The starting design is a 124-residue nanobody modelled against a bacterial type II toxin-antitoxin mRNA interferase of the RelE/StbE family. All three of its CDR loops rest on the target's N-terminal strand and neighbouring helices. Nothing here comes from an assay: structures and binding effects alike are model predictions.

Target sequence: MEIVKTKSFVKDYRKLPDEIKRRTVKALRLFAENPHHPSLHTKKTKGEVLEGYGNVFEGRITRDYRFLFLVRRDTCFLLRCDKHDVFFK

Starting nanobody: QVQLVESGGGLVQAGGSLKVSCAASGRGFRFFIMAWFRQAPGKEREFVSGIDFFDTINYADSVKGRFTISRDNTKNTVSLQMDSLKPEDTAVYYCAAAREYTSEPPLESKYDYWGQGTQVTVSS

Modelled complex:
Amino acid sequence: MEIVKTKSFVKDYRKLPDEIKRRTVKALRLFAENPHHPSLHTKKTKGEVLEGYGNVFEGRITRDYRFLFLVRRDTCFLLRCDKHDVFFK
Amino acid sequence: QVQLVESGGGLVQAGGSLKVSCAASGRGFRFFIMAWFRQAPGKEREFVSGIDFFDTINYADSVKGRFTISRDNTKNTVSLQMDSLKPEDTAVYYCAAAREYTSEPPLESKYDYWGQGTQVTVSS
């Protein structure tokens, strides 16, 4: 499965604290090996979390941080990464 | 599981340019920090430049403004364009990869995988 970073994902990543950047890289490496790795708690989001996108999924970076992605034709697009409450108030 | 192979080394006159490339194989490396180190005869290996998947770049002070690191994720390669070369740039250039994020990319101990090196020789 190809993994593509979006501009919005990179922008979010650059704002993260260093420890969260470390956990994000670890989470993405696990995700690339196995998207269903138990520690990622990968699941489909409810409703339209990001405007104009259906089938958005979330993965766990830490207790308080998530990354959002979607999959099209065997390509994973990394969309966002931030605190859980930014996405799921 | 991750293999790194350097290429593009050679002999060049001072003031000239040379590009070295590193081909990476294996799974999961795309999120690694990729770096170039070099070792001159009789000297310790030193950091030259590094880049991560998110395009965060670092250069050693001795090469800033002369060397440019780049990454091609479609070819799984990292390249180092070396301009305005000096005899003191003569060294074996090593490609390296770090599995984990570090805020200190120049630290050699952070790198888990290493290539065999490619010789760069700058004649005066």

Numbering runs sequentially along each chain, without an antibody scheme. In the nanobody's CDR1, Arg30 lies against target Ile3, Phe31 against target Leu28 and Arg29, and Phe32 against that same arginine. In CDR2, Phe53 meets target Lys5, and Phe54 meets target Phe9, Tyr13 and Arg14. In CDR3, Arg99 sits near target Arg29, while Tyr101 contacts target Asp18, Lys21 and Arg22.

Every substitution is in the nanobody, and each variant is compared with the parent sequence, the best design so far.

## Variant 1

Does the p.Phe53Asp, p.Tyr101Lys variant gain or lose affinity relative to the parent sequence?

Prediction: It loses a great deal, and no reliable pose emerges. The substitutions remove the Phe53 ring from target Lys5 and the Tyr101 hydrogen bond from target Asp18. Charges that look complementary seem to be poor replacements for aromatic packing, though neither change is isolated.

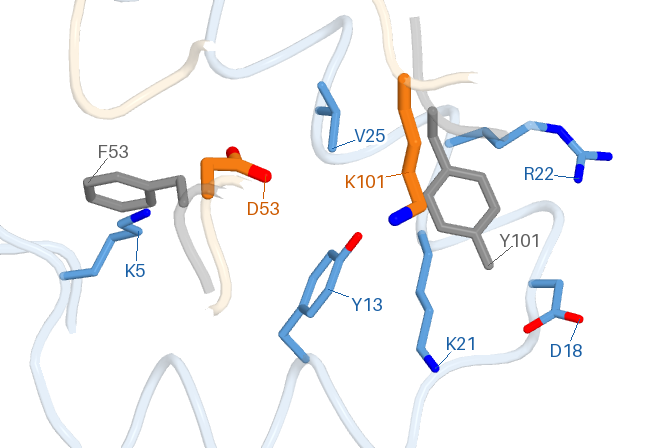
Substitutions p.Phe53Asp and p.Tyr101Lys near target Lys5 and Asp18, with old side chains gray, new ones orange and target residues blue. Each close-up shows one of several predicted models, with close polar atoms joined by dashes; a bond that most other predictions lack is treated as absent in the text.

## Variant 2

Does p.Phe53Glu compromise binding?

Prediction: Yes, severely, leaving the pose uncertain. Glutamate could in principle pair with target Lys5, but the lysine's hydrocarbon stem probably benefits more from the flat face of Phe53.

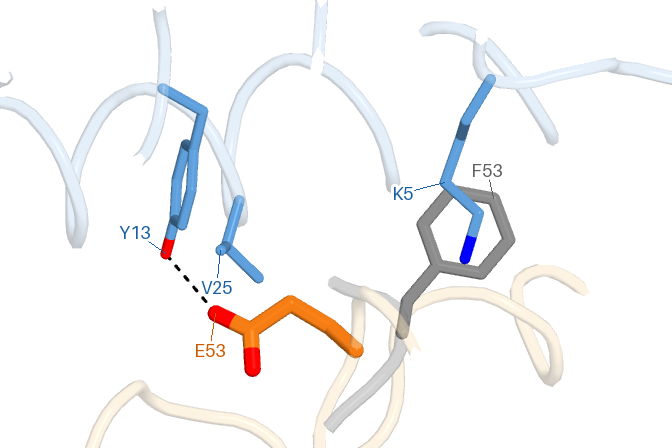
Substitution p.Phe53Glu with target Lys5, Tyr13 and Val25.

## Variant 3

Does p.Phe31Asp strengthen binding?

Prediction: No, binding gets much weaker, with no dependable pose. Phe31 covers target Leu28 and Arg29. Aspartate offers less nonpolar surface and is likely costly to bury beside a leucine, even with an arginine nearby.

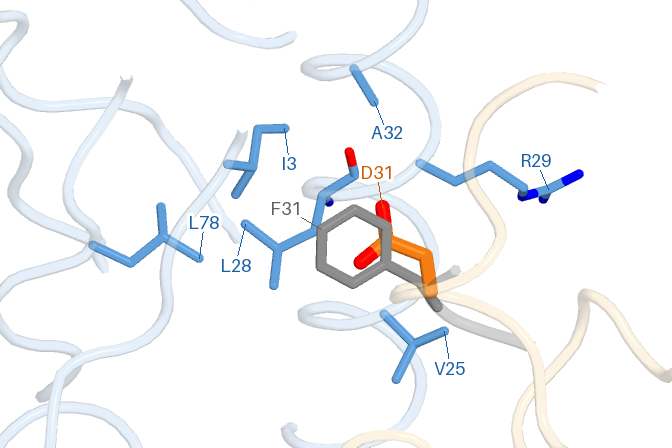
Substitution p.Phe31Asp, overlaid on the parent pose, with target Leu28 and Arg29.

## Variant 4

Does the p.Arg99Glu variant gain or lose affinity?

Prediction: It gains affinity and becomes the parent sequence. Arg99 places a positive charge near target Arg29, whereas Glu99 packs against that residue and forms a salt bridge. This pairing plausibly helps in the present loop, although nanobody Arg30 loses its contact with target Ile3.

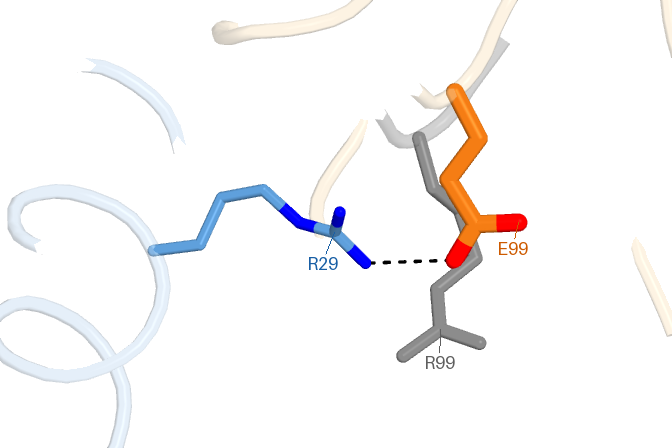
Substitution p.Arg99Glu with target Arg29.

## Variant 5

Do p.Tyr101Phe and p.Ser103Leu together compromise binding?

Prediction: Yes, greatly, and the model finds no convincing pose. Phenylalanine lacks the hydroxyl that lets Tyr101 bond to target Asp18, and leucine puts a greasy group where Ser103 only brushes that acid. Either could be responsible.

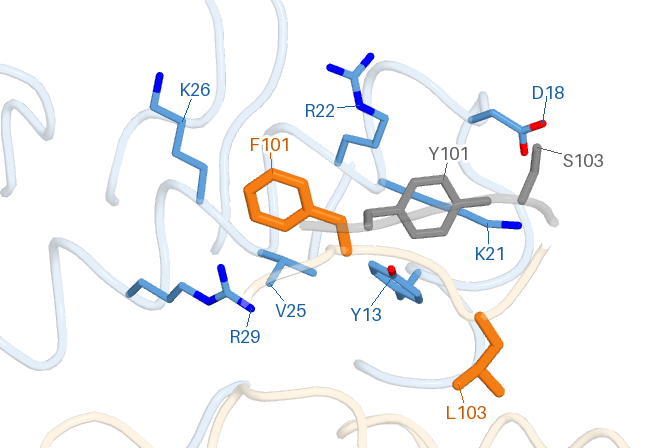
Substitutions p.Tyr101Phe and p.Ser103Leu with target Asp18, Lys21 and Arg22.

## Variant 6

Does p.Phe54Leu strengthen binding?

Prediction: No, binding weakens sharply and the pose becomes unreliable. Phe54 nestles among target Phe9, Tyr13 and Leu28. Leucine is also hydrophobic, so the patch appears to need the size and shape of the ring.

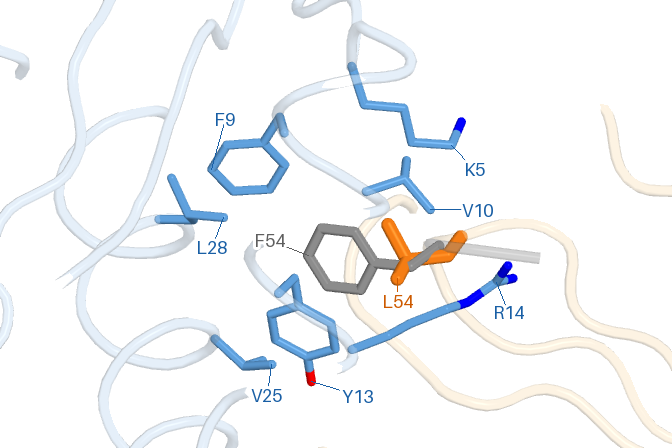
Substitution p.Phe54Leu with target Phe9, Tyr13 and Leu28.

## Variant 7

Does the p.Phe53Trp, p.Glu99Tyr variant gain or lose affinity?

Prediction: It loses affinity. Trp53 keeps the contacts with target Lys5 and also reaches target Leu78. Tyr99 still leans on target Arg29 but trades the salt bridge for a backbone hydrogen bond. That trade or the bulkier tryptophan may outweigh the added packing.

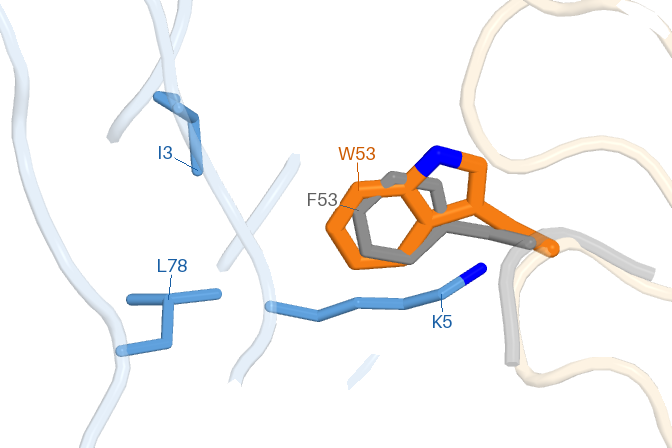
Substitution p.Phe53Trp with target Ile3, Lys5 and Leu78.

## Variant 8

Do p.Phe31Gln and p.Phe54His compromise binding?

Prediction: Yes, badly, with no credible pose. Phe31 rests on target Leu28, Arg29 and Ala32, and Phe54 on target Phe9, Tyr13 and Leu28. Both replacements are more polar and probably suit this largely nonpolar surface less well.

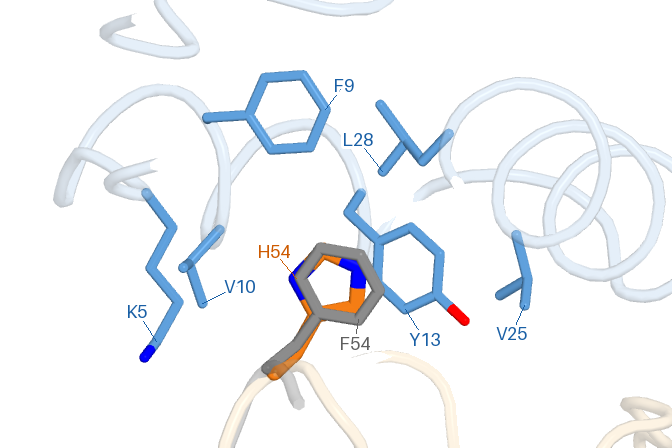
Substitution p.Phe54His, overlaid on the parent pose, with target Phe9, Tyr13 and Leu28.

## Variant 9

Do p.Phe32Leu and p.Phe53Thr strengthen binding?

Prediction: No, binding gets far weaker. Leu32 loses the faint contact of Phe32 with target Arg29. Thr53 keeps the backbone hydrogen bond to target Lys5 but no longer packs against it. Nanobody Arg30 and Phe31 pick up target Ile3, and Phe54 picks up target Lys5, apparently without making up for the missing rings.

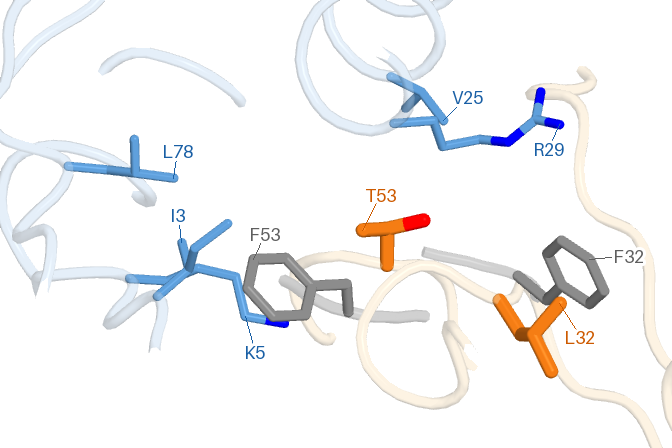
Substitutions p.Phe32Leu and p.Phe53Thr with target Lys5 and Arg29.

## Variant 10

Does the p.Glu99Lys, p.Pro106Asp variant gain or lose affinity?

Prediction: It gains substantially, and both substitutions enter the parent sequence. Lys99 gives up the salt bridge with target Arg29 for a backbone hydrogen bond, while nanobody Arg30 and Phe31 gain packing on target Ile3. Position 106 has no lasting target contact before or after. Replacing proline may let CDR3 settle differently, but neither substitution can be credited alone. An acid at 99 is evidently not essential.

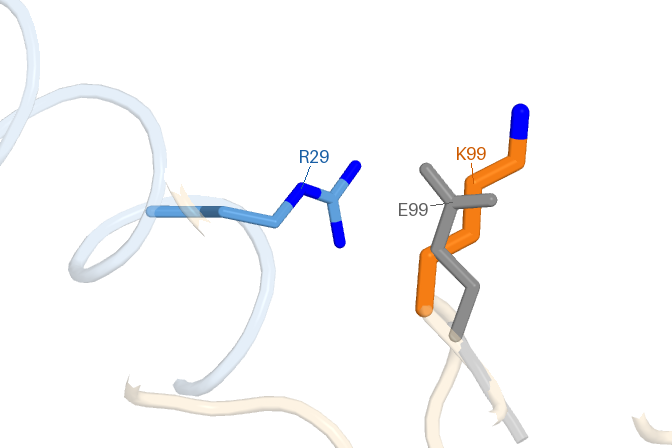
Substitution p.Glu99Lys with target Arg29.

## Variant 11

Do p.Gly28Asp and p.Ala98Leu compromise binding?

Prediction: No, they improve it, and both join the parent sequence. Gly28 grazes target Arg29, Asp28 grazes target Ala32, and neither residue at 98 holds a target contact. The benefit may come indirectly through loop positioning: nanobody Phe31 gains target Ala32, Phe53 gains target Leu78, and Glu100 forms a salt bridge with target Arg29.

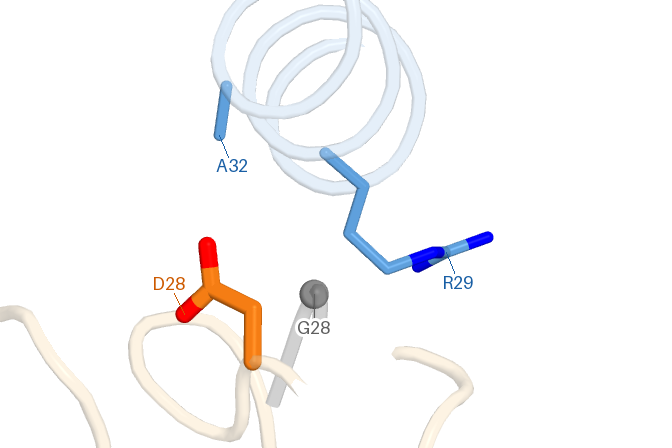
Substitution p.Gly28Asp with target Arg29 and Ala32.

## Variant 12

Do p.Arg30Phe and p.Phe53Gly strengthen binding?

Prediction: No, binding gets much weaker. Phe30 packs against target Ile3 and Lys5 but loses the arginine's hydrogen bond to the target Met1 backbone. Gly53 keeps its backbone bond but cannot cover target Lys5 and Leu78. The nanobody's Phe54 bond to target Arg14, Lys99 packing and Glu100 salt bridge also disappear, suggesting wider loosening.

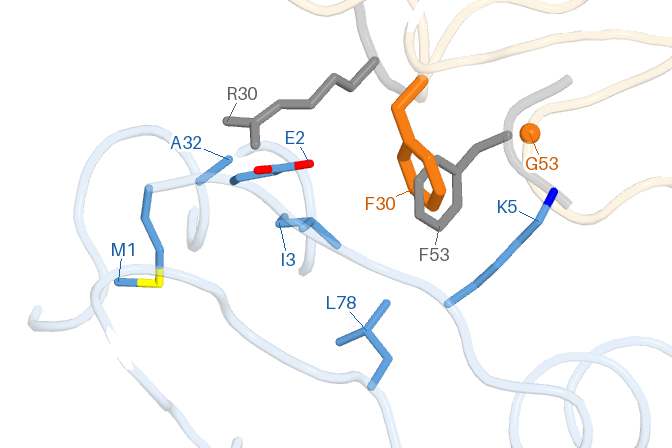
Substitutions p.Arg30Phe and p.Phe53Gly with target Met1, Ile3, Lys5 and Leu78.

## Variant 13

Does the p.Asp55Arg variant gain or lose affinity?

Prediction: It loses heavily, with no trustworthy pose. In the parent sequence, Asp55 of CDR2 forms a salt bridge with target Lys5. Arginine removes that pairing and probably adds repulsion.

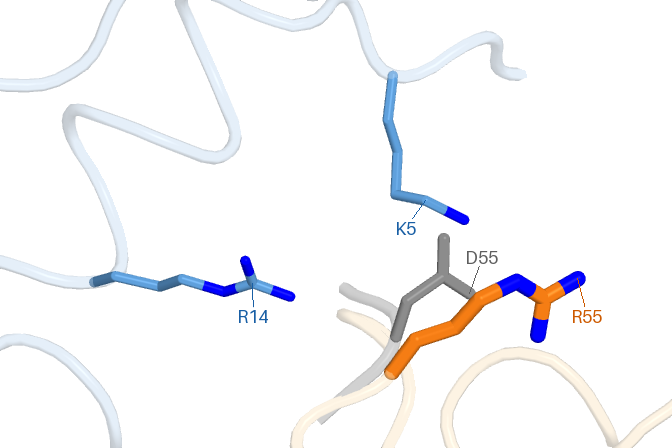
Substitution p.Asp55Arg with target Lys5 and Arg14.

## Variant 14

Do p.Arg30Tyr and p.Phe32Pro compromise binding?

Prediction: Yes, severely, and the pose is left unresolved. Tyrosine displaces the arginine that bonds to target Met1 and lies on target Ile3. Phe32 only skims target Arg29, but proline could distort the CDR1 backbone. The effects cannot be separated.

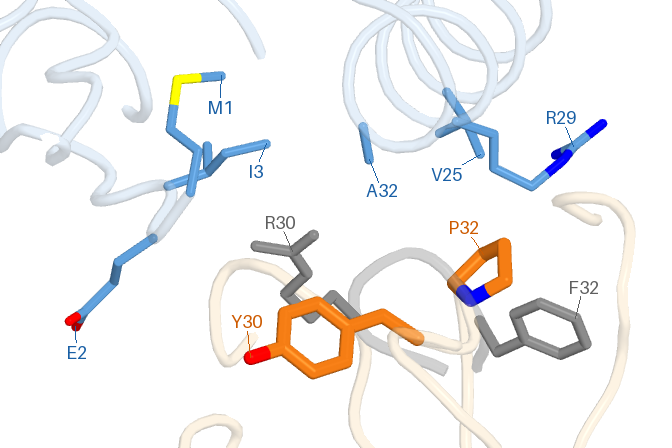
Substitutions p.Arg30Tyr and p.Phe32Pro, overlaid on the parent pose, with target Met1, Ile3 and Arg29.

## Variant 15

Do p.Asp52Ala and p.Phe54Leu strengthen binding?

Prediction: No, binding weakens greatly. Ala52 loses the slight contact of Asp52 with target Tyr13. Leu54 touches target Lys5, Phe9, Val10 and Tyr13, but loses target Leu28 and the backbone bond to target Arg14. Nanobody Phe53 shifts from target Leu78 to Leu28, Phe31 leaves target Ile3, and the Glu100 salt bridge breaks. As in variant 6, leucine seems a poor stand-in for the ring.

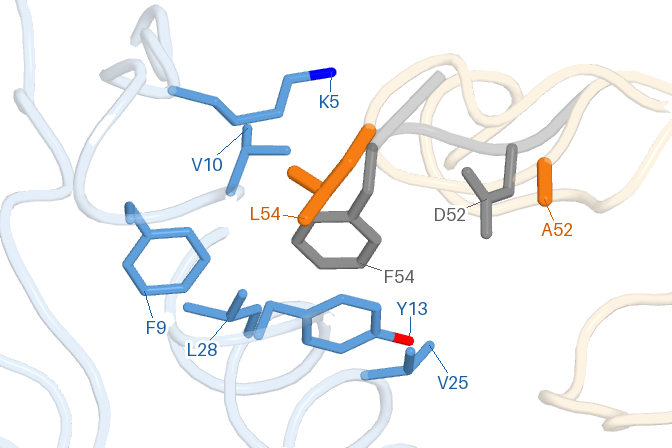
Substitutions p.Asp52Ala and p.Phe54Leu with target Phe9, Tyr13 and Leu28.

## Variant 16

Does the p.Asp52Trp variant gain or lose affinity?

Prediction: It loses a great deal, and no firm pose remains. The marginal contact of Asp52 with target Tyr13 does not explain this. Tryptophan may crowd the interface, or the aspartate may help shape CDR2.

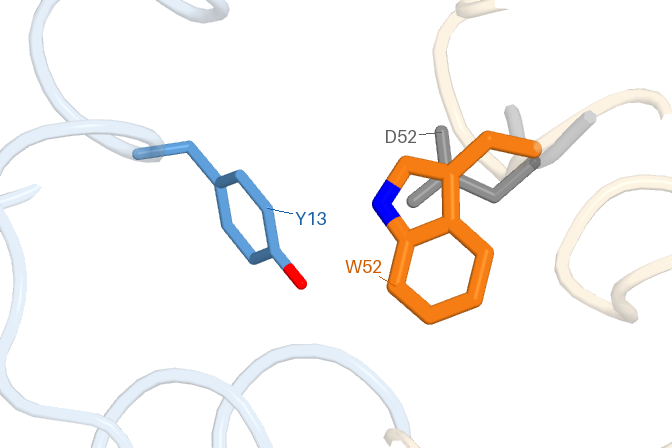
Substitution p.Asp52Trp with target Tyr13.

## Variant 17

Does p.Asp28Leu compromise binding?

Prediction: Yes, markedly. Leu28 of the nanobody packs against target Arg29 and Glu33, where Asp28 merely brushes target Ala32. However, nanobody Arg30 loses its bond to target Met1, and Tyr101 loses contact with target Val25. The new packing may pull the loops out of position.

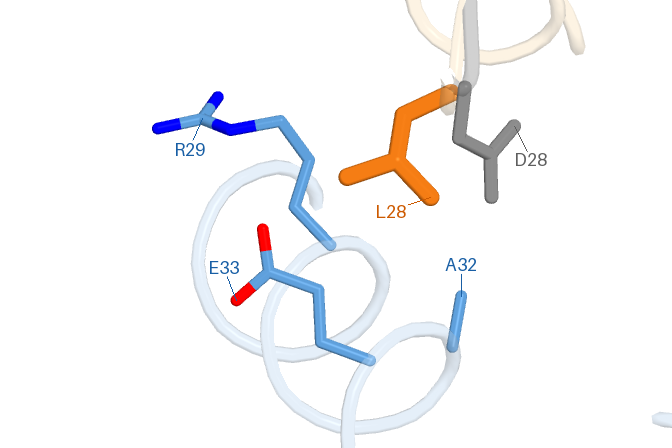
Substitution p.Asp28Leu with target Arg29, Ala32 and Glu33.

## Variant 18

Does p.Lys99Arg strengthen binding?

Prediction: No, binding stays about the same, and the parent sequence keeps Lys99. Both residues pack against target Arg29 and make a backbone hydrogen bond to it despite the like charge. Since arginine is the starting residue, the accumulated gain probably owes more to the changes at 28, 98 and 106.

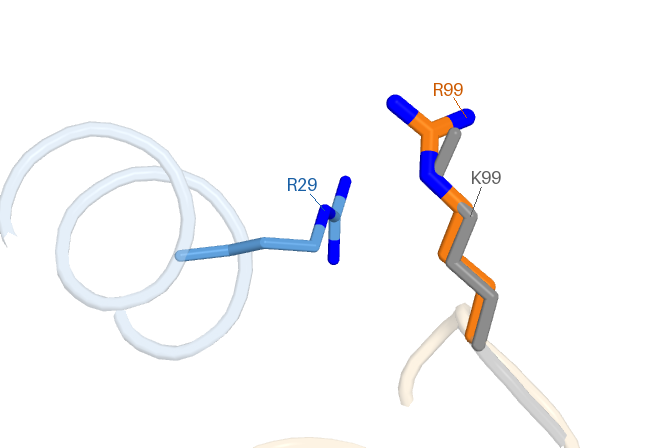
Substitution p.Lys99Arg with target Arg29.

## Variant 19

Does the p.Phe31Trp, p.Tyr101Thr variant gain or lose affinity?

Prediction: It loses heavily, with no reliable pose. Tryptophan may be too large for the space Phe31 fills among target Ile3, Leu28, Arg29 and Ala32. Threonine is probably too short to reproduce the Tyr101 bond to target Asp18 or its packing on target Lys21, Arg22 and Val25.

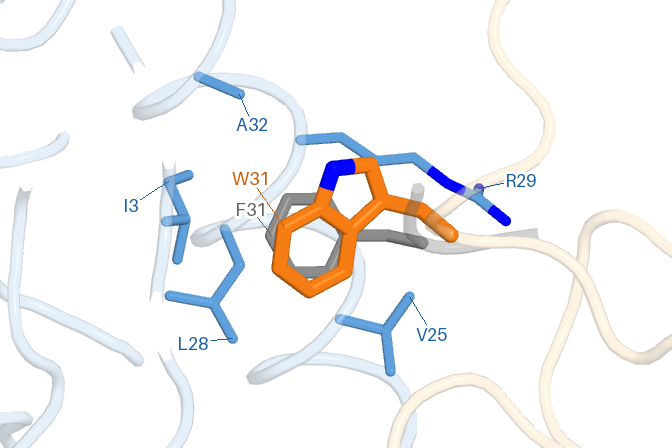
Substitution p.Phe31Trp with target Ile3, Leu28, Arg29 and Ala32.

## The resulting design

The best design is variant 11, which differs from the start by p.Gly28Asp, p.Ala98Leu, p.Arg99Lys and p.Pro106Asp. It is predicted to bind far better than the start, and its interface is modelled with confidence.

Final nanobody: QVQLVESGGGLVQAGGSLKVSCAASGRDFRFFIMAWFRQAPGKEREFVSGIDFFDTINYADSVKGRFTISRDNTKNTVSLQMDSLKPEDTAVYYCAALKEYTSEPDLESKYDYWGQGTQVTVSS

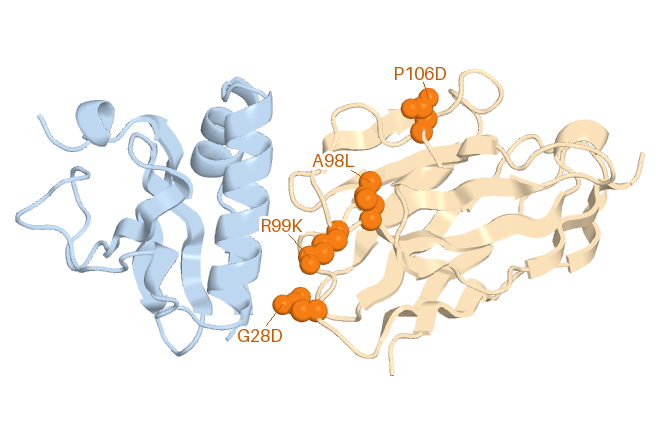
The final complex, with the target pale blue, the nanobody pale orange and side chains that differ from the start as orange spheres.

## What the target wants

The predictions favor an aromatic core on the nanobody: Phe31 against target Ile3, Leu28, Arg29 and Ala32; Phe53 against target Lys5 and Leu78; and Phe54 against target Phe9, Tyr13 and Leu28. Tyr101 adds packing along a target helix and a hydrogen bond to target Asp18, although it is only ever changed alongside another residue.

Around that core, they favor nanobody Asp55 pairing with target Lys5, Glu100 pairing with target Arg29, and Arg30 reaching the target Met1 backbone. Position 99 accepts lysine or arginine about equally. Asp28, Leu98 and Asp106 accompany the predicted gains with little direct contact, perhaps by positioning the loops.

The predictions argue against trading the core rings for smaller or charged side chains, reversing the charge at 55, or placing bulky hydrophobic residues at 28 or 52. An extra contact appears worthwhile only when the surrounding interface survives it.